User: The target is a YdgH/BhsA/McbA-like domain containing protein from Dickeya, possibly just one domain of it, and the binder is a 77-residue minibinder.
Target: MNMKTVFTAIALSTLSVGAFAATEIQYPQGQEIGSISASANTLDSLQAQLASKADAAGAKSFQITSVQGDDTLHGNAVLYK
Starting binder: SPEEAKIRTFYTIVAFLIIRNPGKENKKIVRDVKRFVKKRKDKELLREMLTKLIALVKEVKNTELEKEIKKILDEVQ

Here is the predicted structure of the unmutated complex.
């Protein structure tokens, strides 16, 4: 399976539910105001840290652009106002 | 809702991990998913998202992880 096919599967899955999250989005919405990153040991903590950093930066929403790692998770997100 | 947003963001995070580490050790992913699932109140949305996650895992052909996530789904009321 190539990376384009895999990324398409993620987009299709999240697009089917994209009307719900006020703080996490799957496509650009508004003006990009910056980017953030966070590291955490659990899914719950990574989600909380990204949301907290987005709030602290004054963003209305954020789009997760990558997640990697295993024991320590690293996430990156773009922020929008 | 905040509960709905948490469940949908969880799906996105796990999906990225599955794609970035398709042949890697799945035990931590399974443990993290179990922990997240235990704390959720909206069981119907959780089951929907786990079903979508299983479809993604099938797409990347990770049969071990598919089996484990199916077990988790079966345990959600």
């Amino acid at each position: 399976m190539n990376m384009k096919t895999v990324f398409t599967a993620i987009a299709l899955s999240t697009l089917s539910v994209g009307a719900f999250a006020a703080t996490e989005i799957q496509y650009p919405q508004g003006q990009e105001i910056g980017s953030i990153s966070a590291s955490a040991n659990t899914l719950d903590s990574l989600q909380a840290q990204l949301a907290s950093k987005a709030d602290a930066a004054g963003a209305k929403s954020f789009q997760i652009t990558s997640v990697q790692g295993d024991d320590t998770l690293h996430g990156n997100a773009v922020l929008y106002k | 809702s905040p509960e709905e947003a948490k469940i949908r963001t969880f799906y996105t995070i796990v999906a990225f991990l599955i794609i970035r580490n398709p042949g890697k050790e799945n035990k931590k992913i399974v443990r993290d998913v179990k922990r997240f699932v235990k704390k959720r109140k909206d069981k119907e949305l959780l089951r929907e998202m786990l079903t979508k996650l299983i479809a993604l895992v099938k797409e990347v052909k990770n049969t071990e992880l598919e089996k484990e996530i199916k077990k988790i789904l079966d345990e959600v009321q």
What is the site like?

Reply: It combines target helices bearing F7, I10 and L43, strands bearing I64, V67 and L73, and loops that include D70 and D71. All structures and outcomes here are computed, and none is confirmed by experiment. Each round edits the parent sequence, the best binder so far, which initially has no reliably predicted pose.

User: Are T12L in helix 1 and E59L in helix 3 likely to strengthen binding?

Reply: No, they probably weaken it. Both add hydrophobic surface, but neither version docks convincingly, so contacts cannot explain the loss.

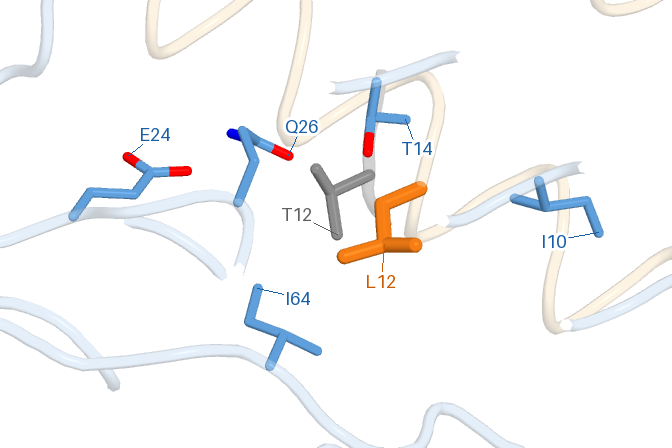
T12L near target I10, T14 and I64, with the old side chain gray, the new one orange and target residues blue. The close-ups each come from a single predicted structure, whose polar contacts are dashed; the description keeps to bonds found in a majority of the models.

User: What is your best estimate for T9D in helix 1 with V60F in helix 3?

Reply: They weaken binding, by this estimate. The pair adds a negative charge and an aromatic ring, and the pose stays uncertain.

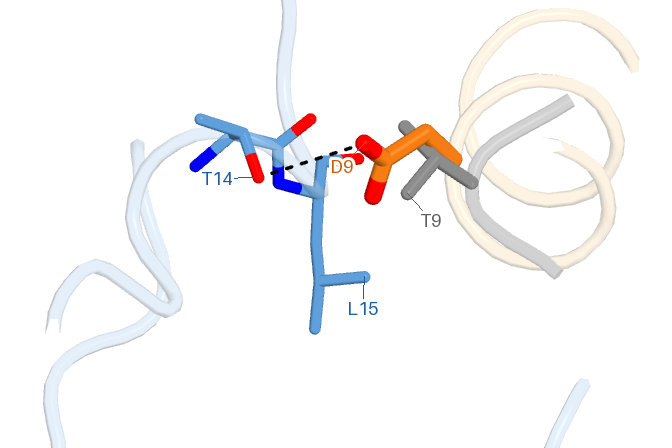
T9D near target T14 and L15, with the old binder overlaid on the new pose.

User: Is L17W, in helix 1, deleterious?

Reply: No, it is predicted to be neutral. The larger ring leaves the binder without a defined pose.

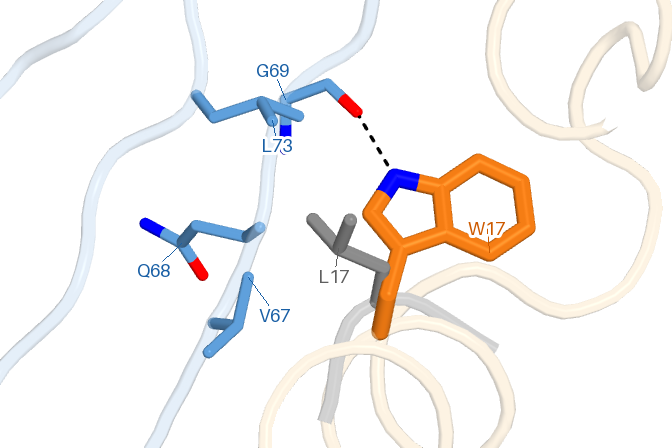
L17W near target V67 and L73, with the old binder overlaid on the new pose.

User: Is K28Q, in helix 2, likely to strengthen binding?

Reply: No, it is probably neutral. Removing this positive charge does not settle the docking.

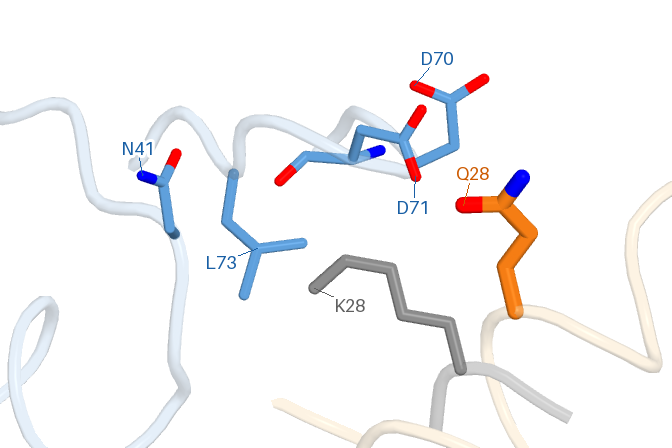
K28Q near target N41, D70, D71 and L73.

User: How would you estimate D32E, also in helix 2?

Reply: It changes little, by this estimate. The acid gets longer, with still no dependable contacts. The starting binder remains the parent sequence.

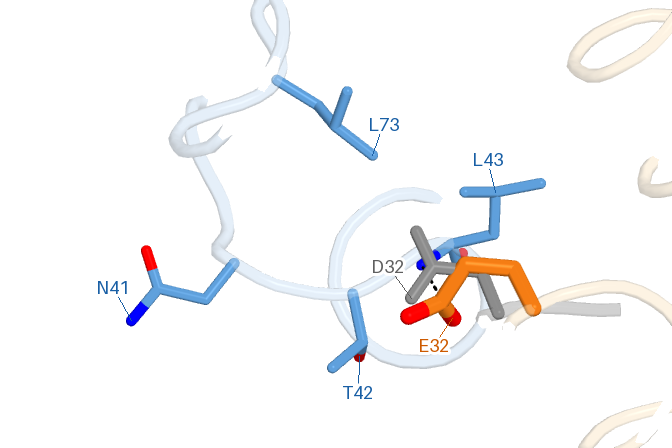
D32E near target N41, T42, L43 and L73.

User: Is V14A, in helix 1, deleterious?

Reply: No, it is predicted to be highly advantageous, and it enters the parent sequence. A credible pose appears, with the alanine just grazing target L43. So light a contact suggests that the benefit comes from removing bulk. Alanine also suits helices better than branched valine does.

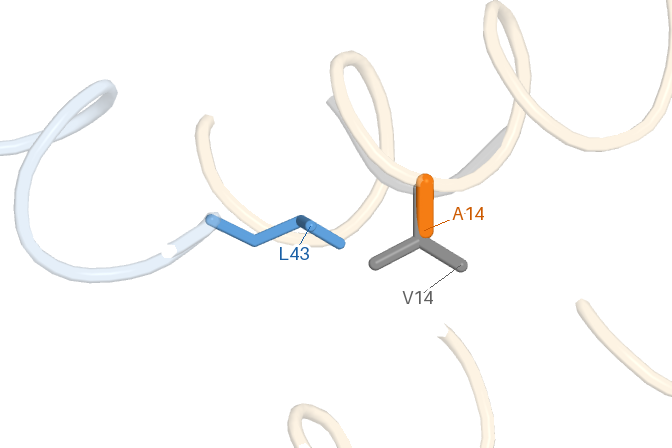
V14A beside target L43.

User: Is L56Y, in helix 3, likely to strengthen binding?

Reply: No, it probably weakens it greatly. The leucine rests against target A9, and with tyrosine the pose becomes unreliable. The larger ring may not fit there.

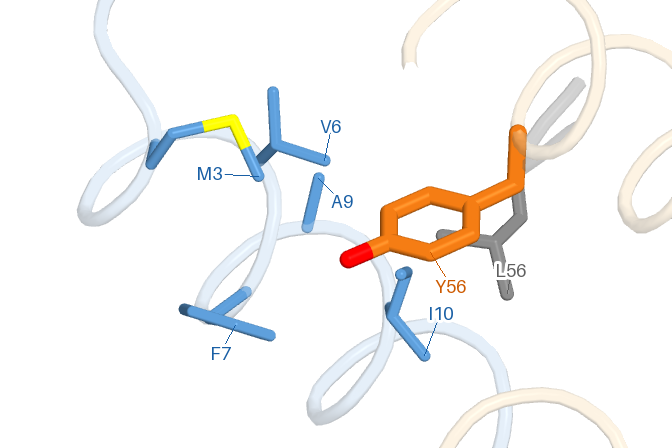
L56Y near target V6, F7, A9 and I10.

User: What is your estimate for F16R, in helix 1?

Reply: It weakens binding sharply, by this estimate. The phenylalanine lies along the target's I64, T65, S66 and V67, whereas arginine leaves no credible pose. A charge is presumably costly against that isoleucine and valine.

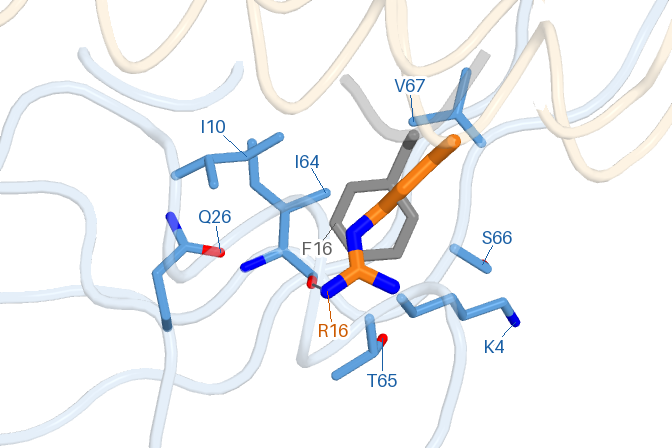
F16R near target I64, T65, S66 and V67.

User: Are K6S and L17M, both in helix 1, deleterious?

Reply: Yes, they are predicted to be. Serine swaps the lysine's packing against target Q47 for a hydrogen bond to it, while methionine keeps the leucine's partners, target L43, V67 and L73. The contacts don't reveal which edit costs more.

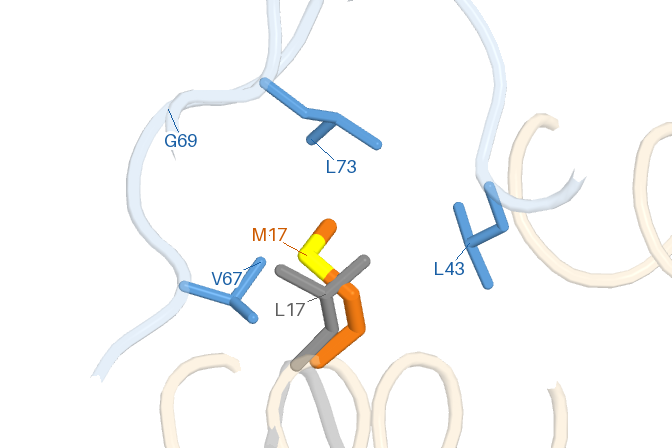
L17M near target L43, V67 and L73.

User: Are I13W in helix 1 and E25N in helix 2 likely to strengthen binding?

Reply: No, they probably weaken it greatly, and the pose is no longer dependable. The isoleucine nestles among target L43, L46, Q47 and V67, where tryptophan may be too large. Asparagine removes a negative charge close to target D70, which seems harmless, but neither edit is tested alone.

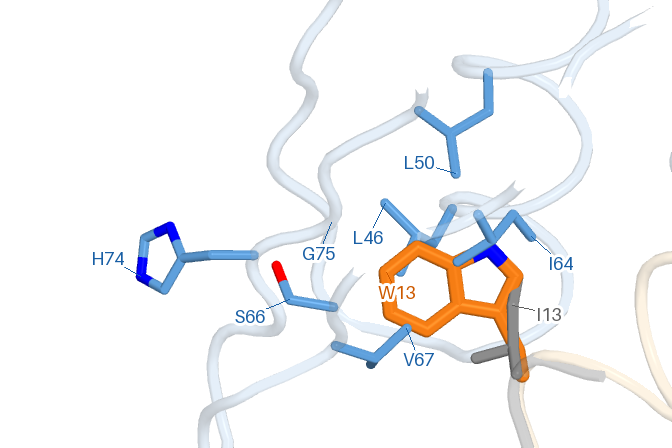
I13W near target L46, I64 and V67, with the variant overlaid on the earlier pose.

User: How would you estimate L17E in helix 1 with F36A in helix 2?

Reply: They weaken binding severely, by this estimate, leaving no clear docking. Glutamate puts a charge where leucine meets the hydrophobic target residues L43, V67 and L73. Alanine removes a ring that leans on target D44. Either could be responsible.

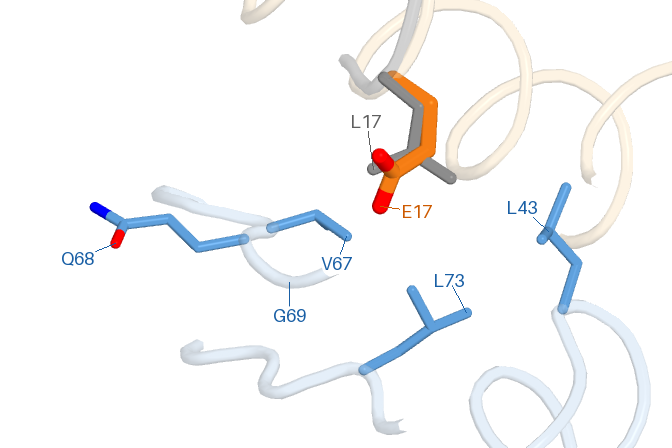
L17E near target L43, V67 and L73, with the variant overlaid on the earlier pose.

User: Are E4L and F16I, both in helix 1, deleterious?

Reply: No, they are predicted to be advantageous, and both join the parent sequence. The binder repositions. The glutamate only brushes target L15, S16 and V17, while leucine sits against S16. Isoleucine gives up target T65 and S66 but keeps I64 and V67. This fits a preference for hydrophobic residues at position 16, though the credit cannot be divided.

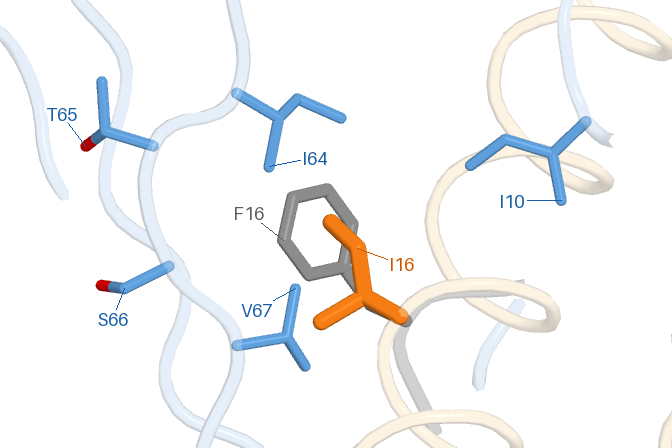
F16I near target I64, T65, S66 and V67.

User: Are T9L in helix 1 and L56W in helix 3 likely to strengthen binding?

Reply: No, they probably weaken it greatly. Position 9 keeps target Q47 and F62 and trades E24 for I64. Position 56, which has no consistent partner in this parent sequence, now reaches target A9 and I10. Other contacts form too, but binder I13, K28 and K52 lose target I64, L73 and L12, respectively. The new bulk may disturb existing packing.

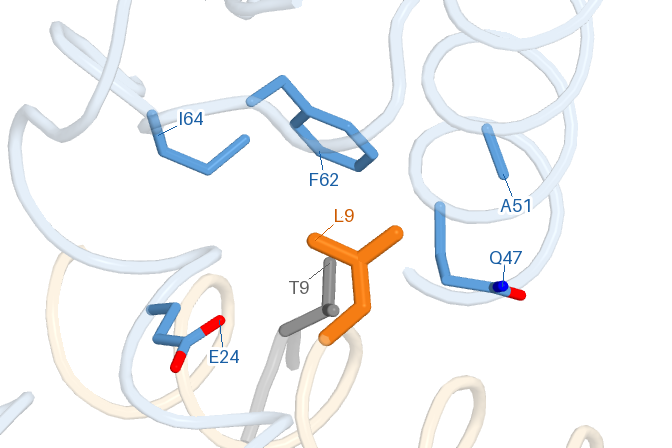
T9L near target E24, Q47, F62 and I64.

User: What is your estimate for E25H in helix 2 with K52N in helix 3?

Reply: They strengthen binding, by this estimate, and both are carried forward. The glutamate has no lasting contact, whereas histidine hydrogen-bonds to the backbone of target G69. Position 52 moves from target L12 to F7 and A11.

As the pose shifts, binder K24 forms a salt bridge with target D70. Binder K28 leaves D70 for target L43 and the D71 backbone, and binder R20 lets go of target V67 and Q68. Dropping an acid near this acidic loop may help, but the edits are not separated.

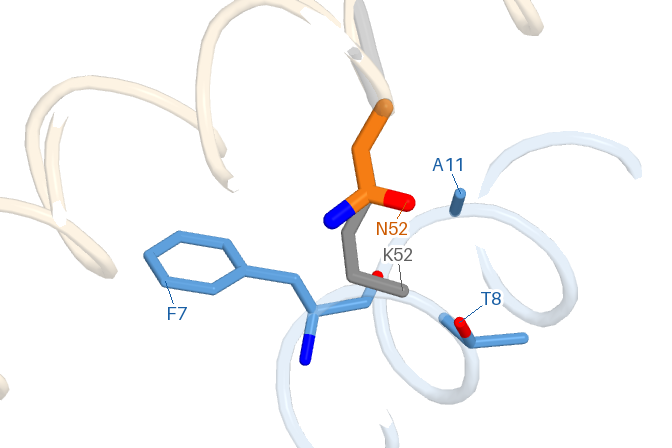
K52N near target F7, T8 and A11, with the old binder overlaid on the new pose.

User: Are R8N in helix 1 and E59K in helix 3 deleterious?

Reply: Yes, the prediction says so. The shorter asparagine loses arginine's contact with target I10. The glutamate lies against target L15, while lysine only skims T14. The binder moves, and its K28 loses the hydrogen bond to the target D71 backbone. These losses may add up.

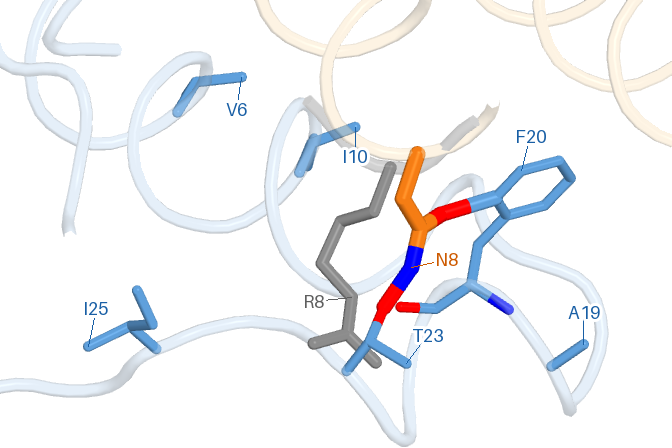
R8N near target V6, I10, T23 and I25.

User: Is N52M, in helix 3, likely to strengthen binding?

Reply: No, it probably weakens it. Methionine keeps target F7 but loses A11, and the pose moves. A new salt bridge between binder R8 and target E24 evidently does not compensate. A compact side chain may fit here better than a long one.

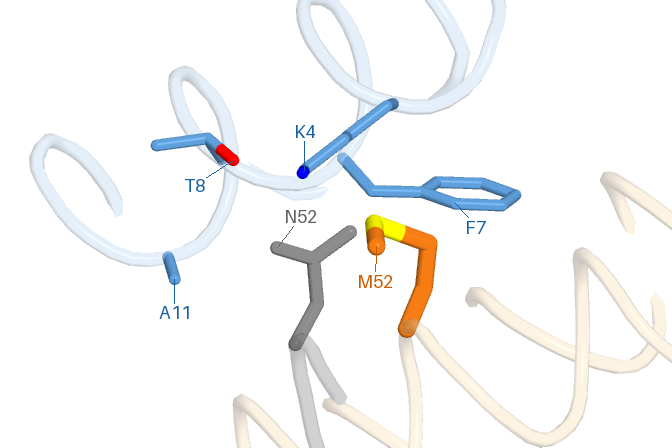
N52M near target F7, T8 and A11.

User: How would you estimate K6A in helix 1 with E48L in helix 3?

Reply: They weaken binding, by this estimate. Alanine hardly reaches target Q47, which the lysine lies against. Leucine exchanges the glutamate's partners, target K4 and F7, for A11, and the pose shifts. Lost packing or lost attraction to K4 could contribute.

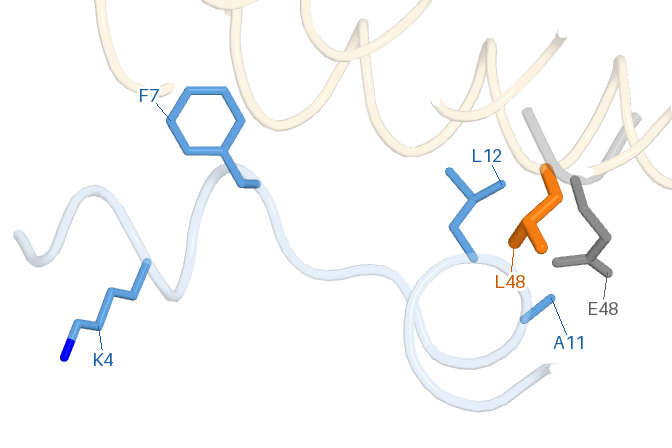
E48L near target K4, F7 and A11.

User: Which design comes out best overall?

Reply: The one carrying E4L, V14A, F16I, E25H and K52N. It is predicted to bind far better than the start, with a confidently modelled interface.
Final binder: SPELAKIRTFYTIAAILIIRNPGKHNKKIVRDVKRFVKKRKDKELLREMLTNLIALVKEVKNTELEKEIKKILDEVQ

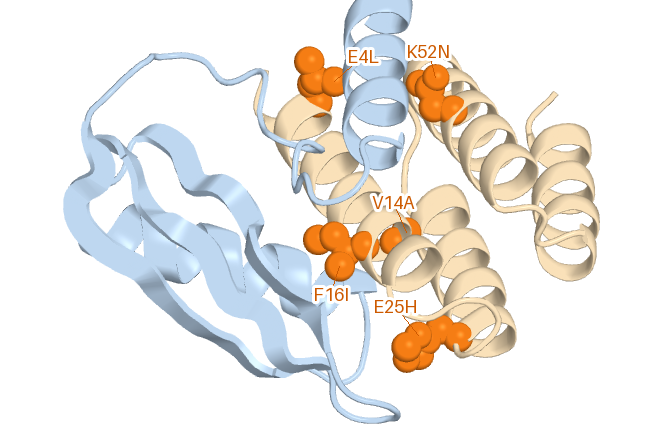
The final complex, with the target pale blue, the binder pale orange and side chains that differ from the start as orange spheres.

User: What does this target want from a binder?

Reply: The predictions favor a hydrophobic center on binder helix 1, with medium-sized side chains at I13, I16 and L17 covering target L43, L46, I64, V67 and L73. Beside them, a small alanine at position 14 gives the clearest single gain. Binder L4, I7, M49 and the compact N52 gather around target F7.

Polar contacts line the edges. Binder K24 pairs with target D70, and binder K39 and R40 with target D44, while binder H25, K28 and D32 hydrogen-bond to the target's backbone. Most of these are seen in the model without a separate test.

The predictions argue against arginine at binder position 16, tyrosine at 56 and methionine at 52. On the weaker evidence of paired edits, they also disfavor tryptophan at 13 or 56, an acid at 17, and shortening K6 or R8.